User: The target is an NYN domain-containing protein from Pseudomonadota, possibly just one domain of it. Where does this 69-residue minibinder sit?

Target: MANGDVSRLAVLIDADNASAKVIQDLLGEVSKYGTATVKRAYGDWTTSNLAGWKAQLHRHAVQPIQQFAYTFGKNSTDSAFIIDAMDLLYAGNVDGFVLVSSDSDFTRLATRLREAGKVVYGLGERKTP

Starting binder: SRAAKYREPIEVALRKMVKNGYVPNTSEAQTDAYIRMFEYFVKNGLSPELKRRIINDDGSEMASLLAAQ

This is the structural model for those sequences.
């Protein structure tokens, strides 16, 4: 049954491991579960072809967040993504998270967010919990 | 926010732990370390003394704290 209030959702997208095409369908689906009060896409925006992403970022007000490859973390560690999720968790301004990535690294993060009582949706690939 | 205060010390500690072999250079191990350090600081605070130790340490002290959790 529908609740009386709209859930506040943080939509965090790993752009290095997700297609820009997913964003259109993703945000349409998310709107069925609540309001995306935070929409962020994480990637290296300085070196990539942004044509597909540029349109989606502008159309849907998705904030691009620059991820830098650290010398010892360059084996696809998404530090900005993880730290922002934990920051949002402890800020207490969202009821749930939508994590968009094909990388199993986010399983550990999703587990931690659920332990804190947040709803976590995984979208994108077949391995997302 | 207080989370913004913790980001730099966490990244410094992780760089040292990975560089010196206390944390495997894999995404899973680094994600776990990020989460656990963040929560350690939320629960225990980040005193100027602890921040100095993180900056001057080789990563072994933080690695030991995480292993004990």
């Amino acid at each position: 049954m529908a609740n009386g209030d709209v859930s506040r959702l943080a939509v965090l997208i790993d752009a290095d491991n997700a297609s820009a095409k997913v964003i259109q369908d993703l945000l349409g689906e998310v709107s069925k579960y609540g309001t995306a009060t935070v929409k962020r896409a994480y990637g290296d925006w300085t070196t990539s072809n942004l044509a597909g992403w540029k349109a989606q970022l502008h159309r849907h007000a998705v904030q691009p967040i620059q991820q830098f490859a650290y010398t010892f973390g360059k084996n696809s560690t998404d530090s900005a993504f993880i730290i922002d999720a934990m920051d949002l968790l402890y800020a207490g301004n969202v009821d749930g998270f939508v994590l968009v990535s094909s990388d199993s690294d986010f399983t550990r993060l999703a587990t931690r967010l659920r332990e804190a009582g947040k709803v976590v949706y995984g979208l994108g690939e077949r391995k997302t919990p | 926010s207080r989370a913004a205060k913790y980001r730099e010390p966490i990244e410094v500690a992780l760089r040292k732990m990975v560089k010196n072999g206390y944390v495997p250079n894999t995404s899973e191990a680094q994600t776990d370390a990020y989460i656990r350090m963040f929560e350690y600081f939320v629960k225990n605070g980040l005193s100027p003394e602890l921040k100095r130790r993180i900056i001057n340490d080789d990563g072994s002290e933080m690695a030991s704290l995480l292993a004990a959790q």

Expert: It covers a mostly helical site, where the target's nonpolar I82, I83, M86 and L109 lie beside Y90 and the charged D87, R108 and R112. The binder's second helix supplies most contacts, helped by its first helix and a loop. All structures and binding effects here are computed, not measured.

User: What does I35V do?

Expert: The binder's I35, in the second helix, rests against the target's M86, R108, L109 and R112. With valine, predicted affinity rises, and the replacement is kept. V35 still touches M86 and R112, while the binder's R2 gains contacts with target D87 and Y90, and its I10 with target I83. A smaller side chain may let the helices settle closer.

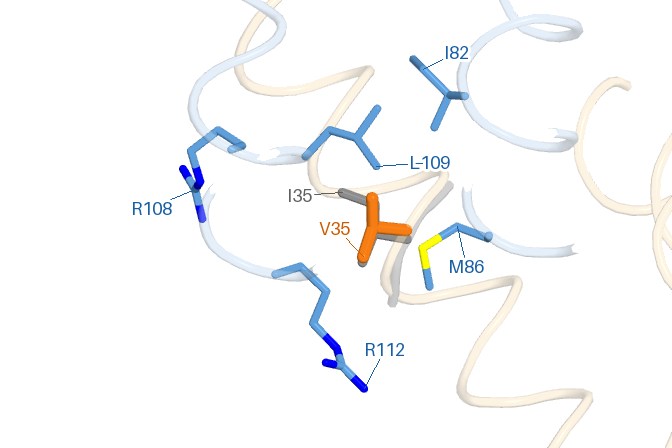
I35V is shown with the old side chain gray, the new one orange, and target residues, including M86 and R112, blue. Dashes in these pictures mark polar contacts in a single prediction; only those that persist from model to model count as bonds in the text.

User: And F38Y?

Expert: F38, on the same binder helix, nestles among the target's I83, M86, D87 and Y90. The variant ranks lower than the best design so far. Tyrosine keeps those neighbors and hydrogen-bonds to D87, but contacts elsewhere disappear, including binder R7's salt bridge to target D84. Accommodating the hydroxyl may shift the binder.

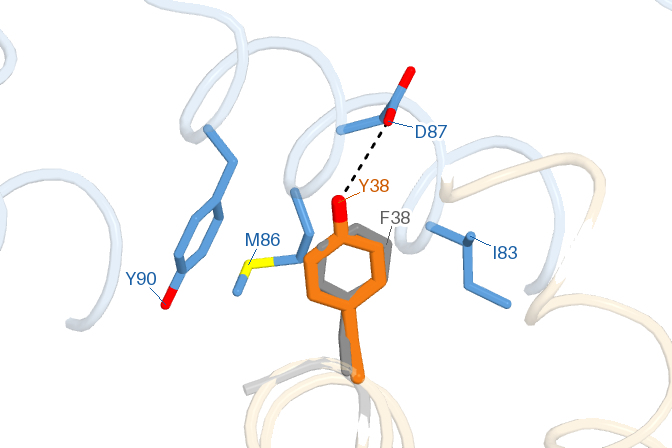
F38Y is shown among target I83, M86, D87 and Y90.

User: What about Q30R/V35F?

Expert: Binder Q30 grazes the target loop around N75, and V35 meets target M86 and R112. Predicted affinity falls sharply, and no reliable binding arrangement emerges. Phenylalanine may be too bulky, though either replacement could be responsible.

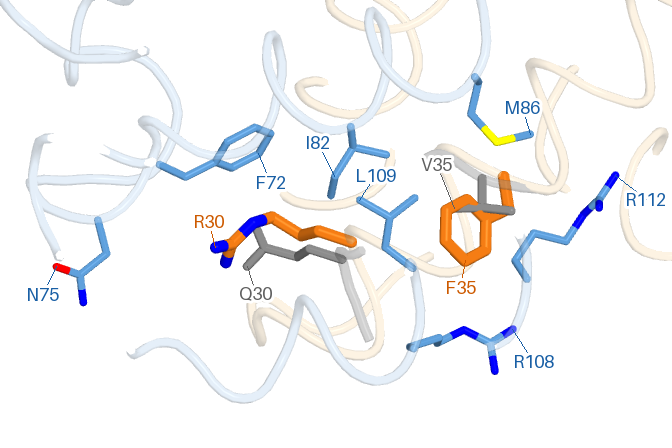
Q30R/V35F appears near target N75, M86 and R112.

User: How does E39D fare?

Expert: Binder E39 touches target M86, hydrogen-bonds to Y90 and forms a salt bridge with R112. Aspartate outperforms it in silico and is carried forward. Both polar links survive with less packing, so perhaps the shorter side chain holds them with less flexibility to lose.

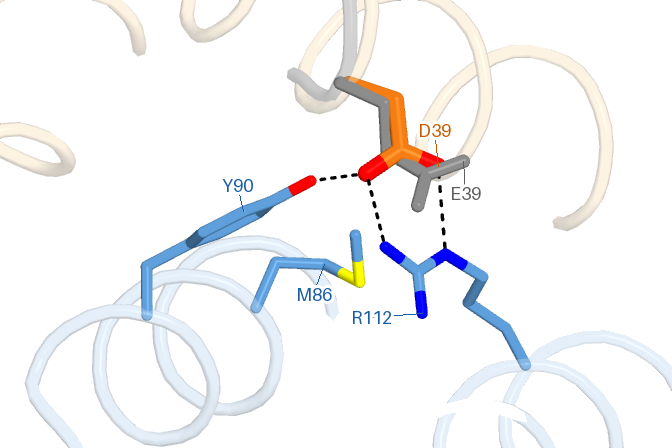
E39D is drawn with target M86, Y90 and R112.

User: What happens with N25D?

Expert: N25, in the binder's loop, has no consistent target contact at this stage. Predicted affinity is essentially unchanged, so asparagine stays. Aspartate only brushes target K74 and S76, apparently adding little.

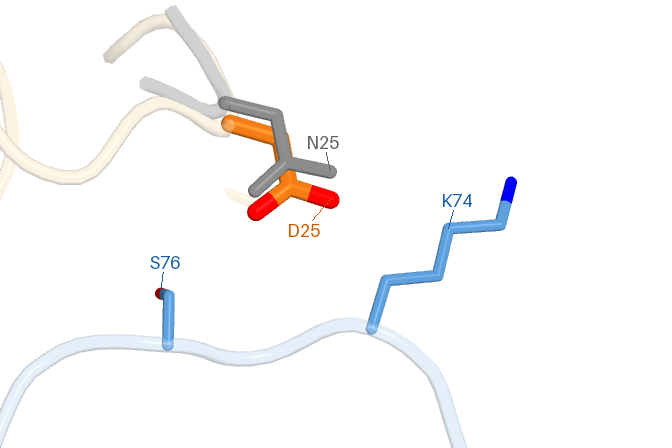
N25D is shown beside target K74 and S76.

User: And N25S?

Expert: Replacing that same loosely engaged asparagine with serine ranks far lower, leaving the binder's placement uncertain. Contacts don't explain this; asparagine and the similarly shaped aspartate may support a loop conformation that serine cannot.

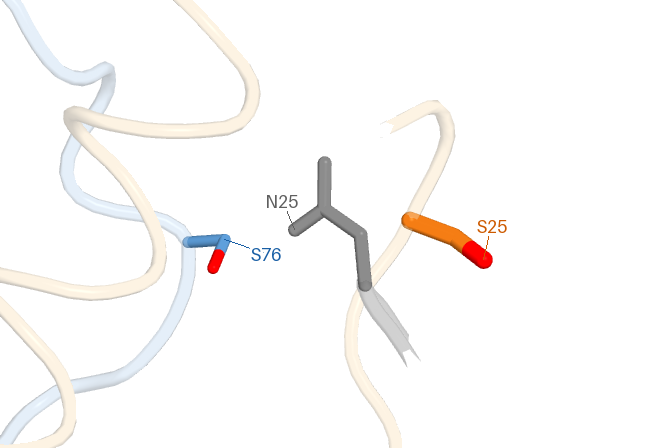
N25S is overlaid on the earlier design's pose near target S76.

User: What does N25M/F38V do?

Expert: Binder N25 lacks a steady partner, whereas F38 touches target I83, M86, D87 and Y90. The pair underperforms badly in silico. Methionine finds no lasting contact, and valine reaches only M86. Lost aromatic packing is a plausible cause, but the loop replacement may also contribute.

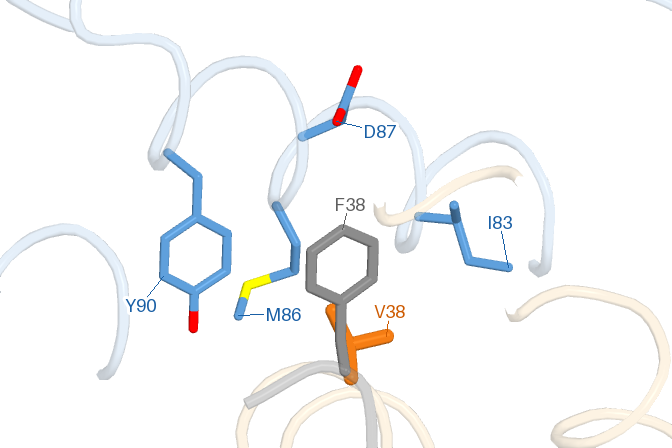
F38V appears with target I83, M86, D87 and Y90.

User: And D32E/F38H?

Expert: D32, in the binder's second helix, forms a salt bridge with target R108, while F38 occupies its patch beside target M86. Together the replacements rank far lower, with no trustworthy model of the complex. Histidine may be too polar for that patch, or glutamate too long for the bridge; their effects cannot be separated.

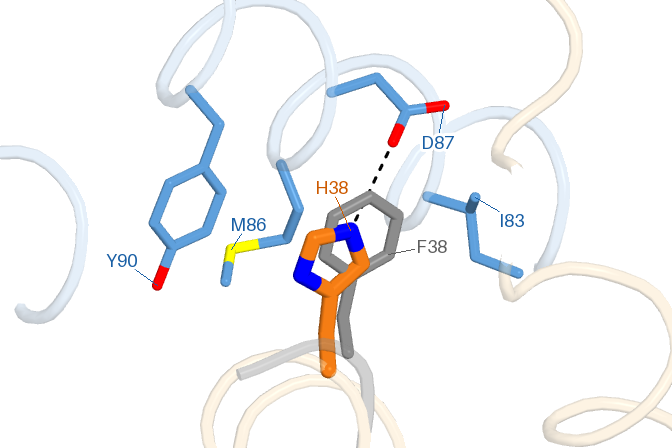
F38H is shown among target I83, M86, D87 and Y90.

User: How about V42I?

Expert: V42, further along the binder's second helix, leans on target Y90. Predicted affinity falls steeply. Isoleucine still touches Y90, so the contacts offer no explanation.

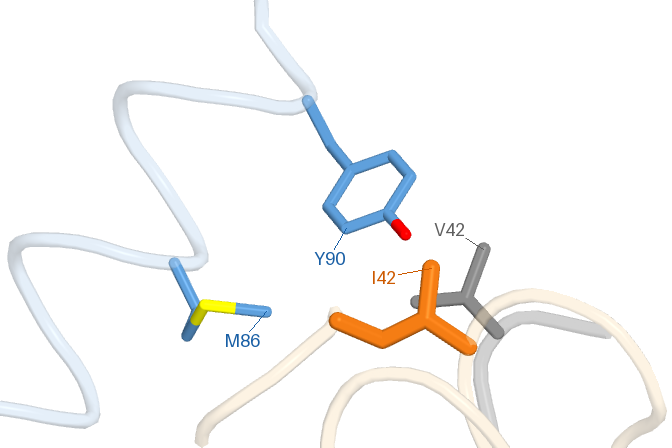
V42I is drawn beside target M86 and Y90.

User: And T31Y?

Expert: Binder T31, also in the second helix, touches target I82 and L109 and hydrogen-bonds to the D105 backbone. The variant ranks much lower. Tyrosine hydrogen-bonds to target D78 and contacts I82, D105 and F106, but loses L109 and the backbone bond. This spot may suit a small residue.

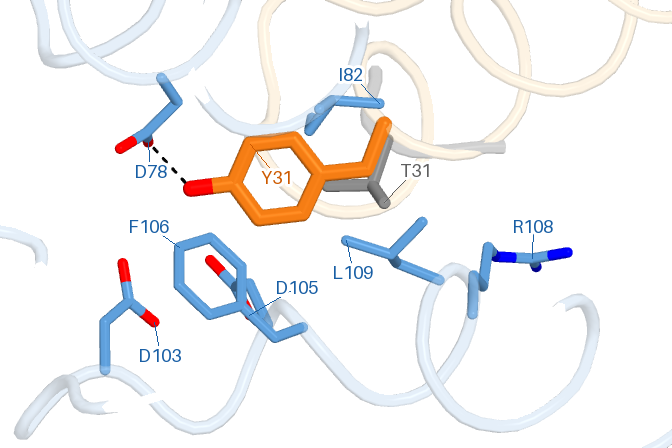
T31Y is shown with target D78, I82, D105 and F106.

User: What comes of F38D?

Expert: Binder F38 lies against target I83, M86, D87 and Y90. With aspartate, predicted affinity falls greatly and the complex cannot be modelled confidently. Removing the ring and putting a negative charge near D87 probably both hurt.

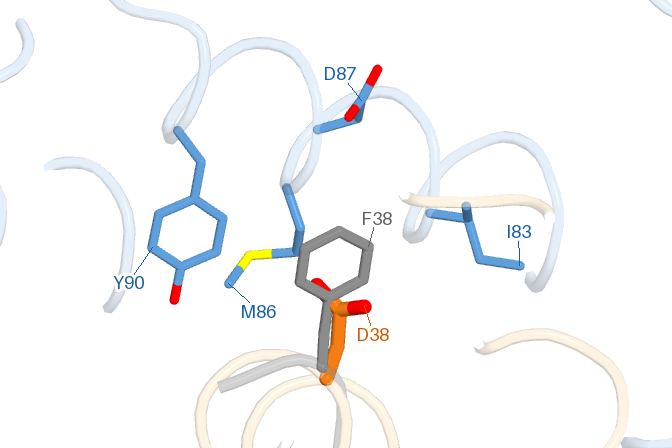
F38D appears among target I83, M86, D87 and Y90.

User: And E28R/F38S?

Expert: Binder E28 has no stable target contact, while F38 fills the patch just described. This variant also ranks far lower, with no dependable placement. Losing the ring is the likelier cause, although neither replacement is tested alone.

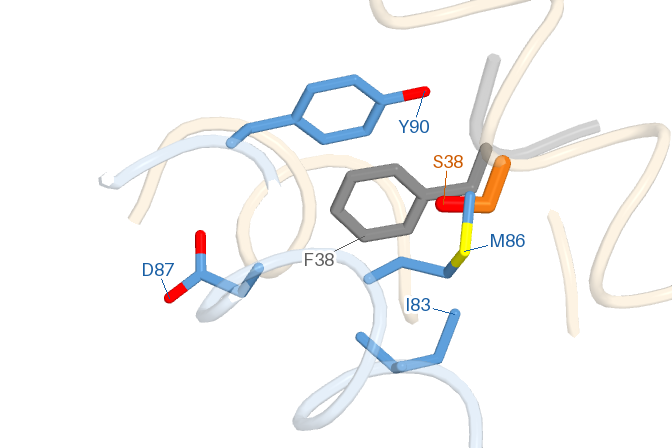
F38S is drawn with target I83, M86, D87 and Y90.

User: What does E11K change?

Expert: E11, in the binder's first helix, hydrogen-bonds to target Y70 and S79. The variant ranks about level and is not adopted. Lysine makes no steady contact, but binder R7 regains its salt bridge with target D84, possibly compensating.

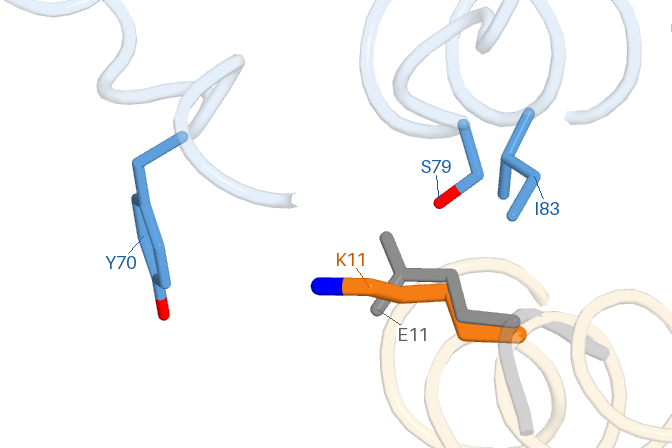
E11K is shown near target Y70, S79 and I83.

User: How does T31K do?

Expert: Binder T31 sits against target I82 and L109, bonded to the D105 backbone. Lysine underperforms heavily in silico. It forms salt bridges with target D103 and D105 but, like tyrosine, gives up L109 and the backbone bond, again suggesting that a compact fit matters.

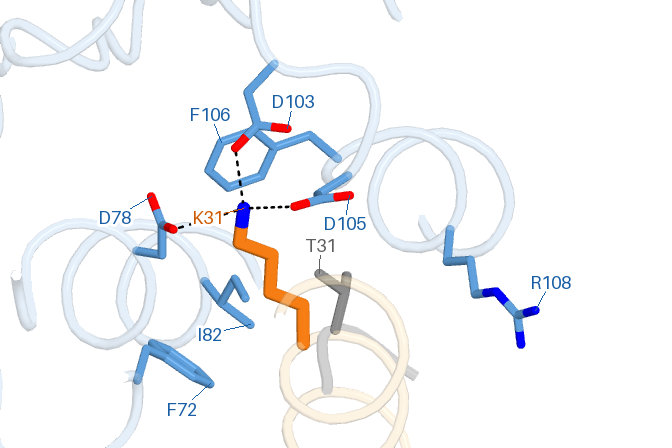
T31K appears with target I82, D103, D105 and F106.

User: What about R2V/F38Y?

Expert: R2, in the binder's first helix, touches target Y90 and makes a backbone hydrogen bond to D87; F38 contacts both too. Predicted affinity falls sharply. Valine scarcely reaches D87, tyrosine again hydrogen-bonds to it, and binder I10 loses target I83. F38Y alone ranks lower in an earlier design, and losing arginine's contacts may compound that.

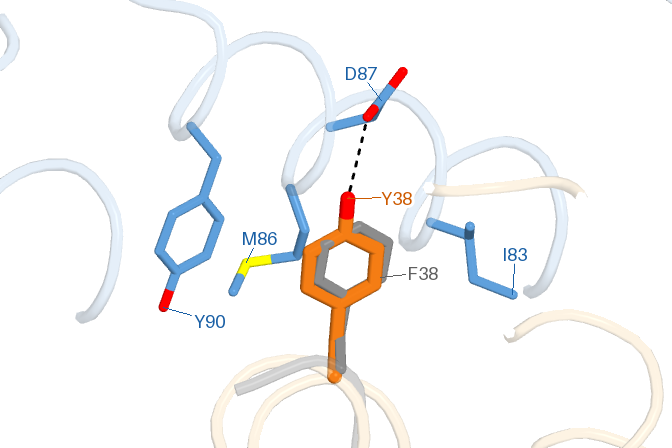
F38Y is drawn among target I83, M86, D87 and Y90.

User: And R15E/Y34L?

Expert: The binder's first-helix R15 rests on target Y70, and its second-helix Y34 on target T77, S79 and I82. The pair outperforms the best design so far in silico and is kept. E15 only skims target F72, while L34 contacts S79, I82 and I83. Leucine may suit those isoleucines better, but the credit cannot be assigned to either replacement.

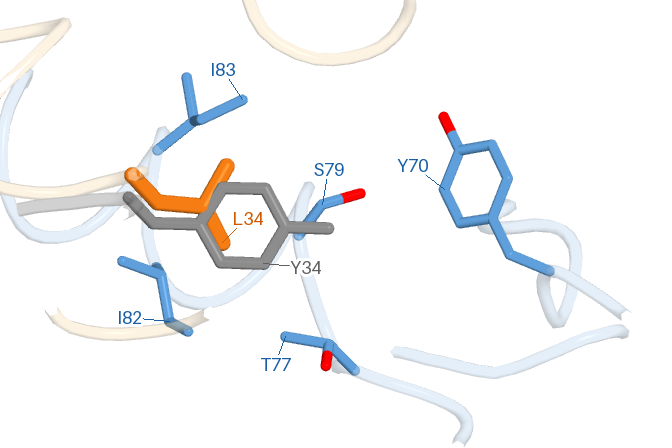
Y34L is shown with target T77, S79, I82 and I83.

User: What does E11I do?

Expert: Binder E11 now hydrogen-bonds to target S79 and touches I83. Predicted affinity holds roughly steady, so glutamate stays. Isoleucine lies against target Y70, S79 and I83, while binder L34 loses I83, perhaps an even trade.

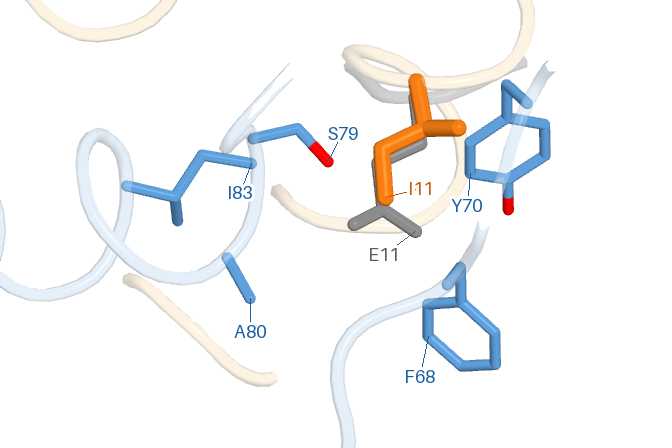
E11I is drawn with target Y70, S79 and I83.

User: Which design is best overall?

Expert: The one carrying R15E/Y34L/I35V/E39D. It ranks far higher than the starting binder, and its interface is predicted with confidence.

Final binder: SRAAKYREPIEVALEKMVKNGYVPNTSEAQTDALVRMFDYFVKNGLSPELKRRIINDDGSEMASLLAAQ

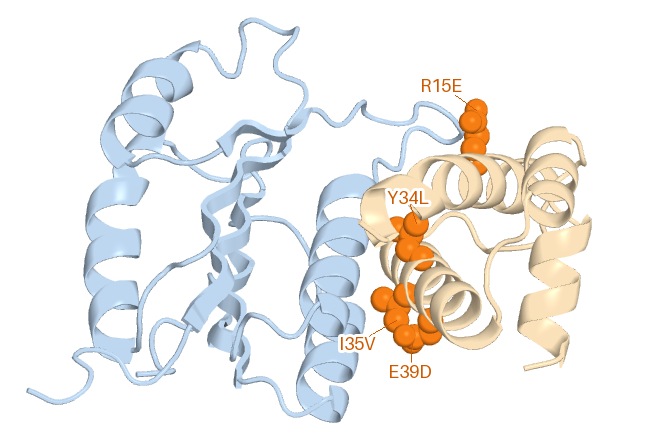
The whole final complex is shown with the target pale blue, the binder pale orange, and the side chains of R15E/Y34L/I35V/E39D as orange spheres.

User: What does this target want from a binder?

Expert: The predictions favor a helix with a closely fitted, largely nonpolar face: a compact T31 against target I82, L34 across target I82 and I83, a small V35 by target M86, F38 between target I83 and Y90, and V42 on Y90. Short acidic side chains flank this face, with binder D32 and D39 pairing with target R108 and R112. The binder's first helix adds contacts through R2, A3, R7 and I10, while its position 11 tolerates varied chemistry. Its loop position 25 does best with asparagine or aspartate.

The predictions disfavor long or bulky residues at binder position 31, even ones that add polar bonds, along with isoleucine at 42 and serine at 25. Every variant that replaces F38 ranks lower, though only tyrosine and aspartate are tried alone. A large ring at 35 is also suspect, but that evidence comes from a paired replacement.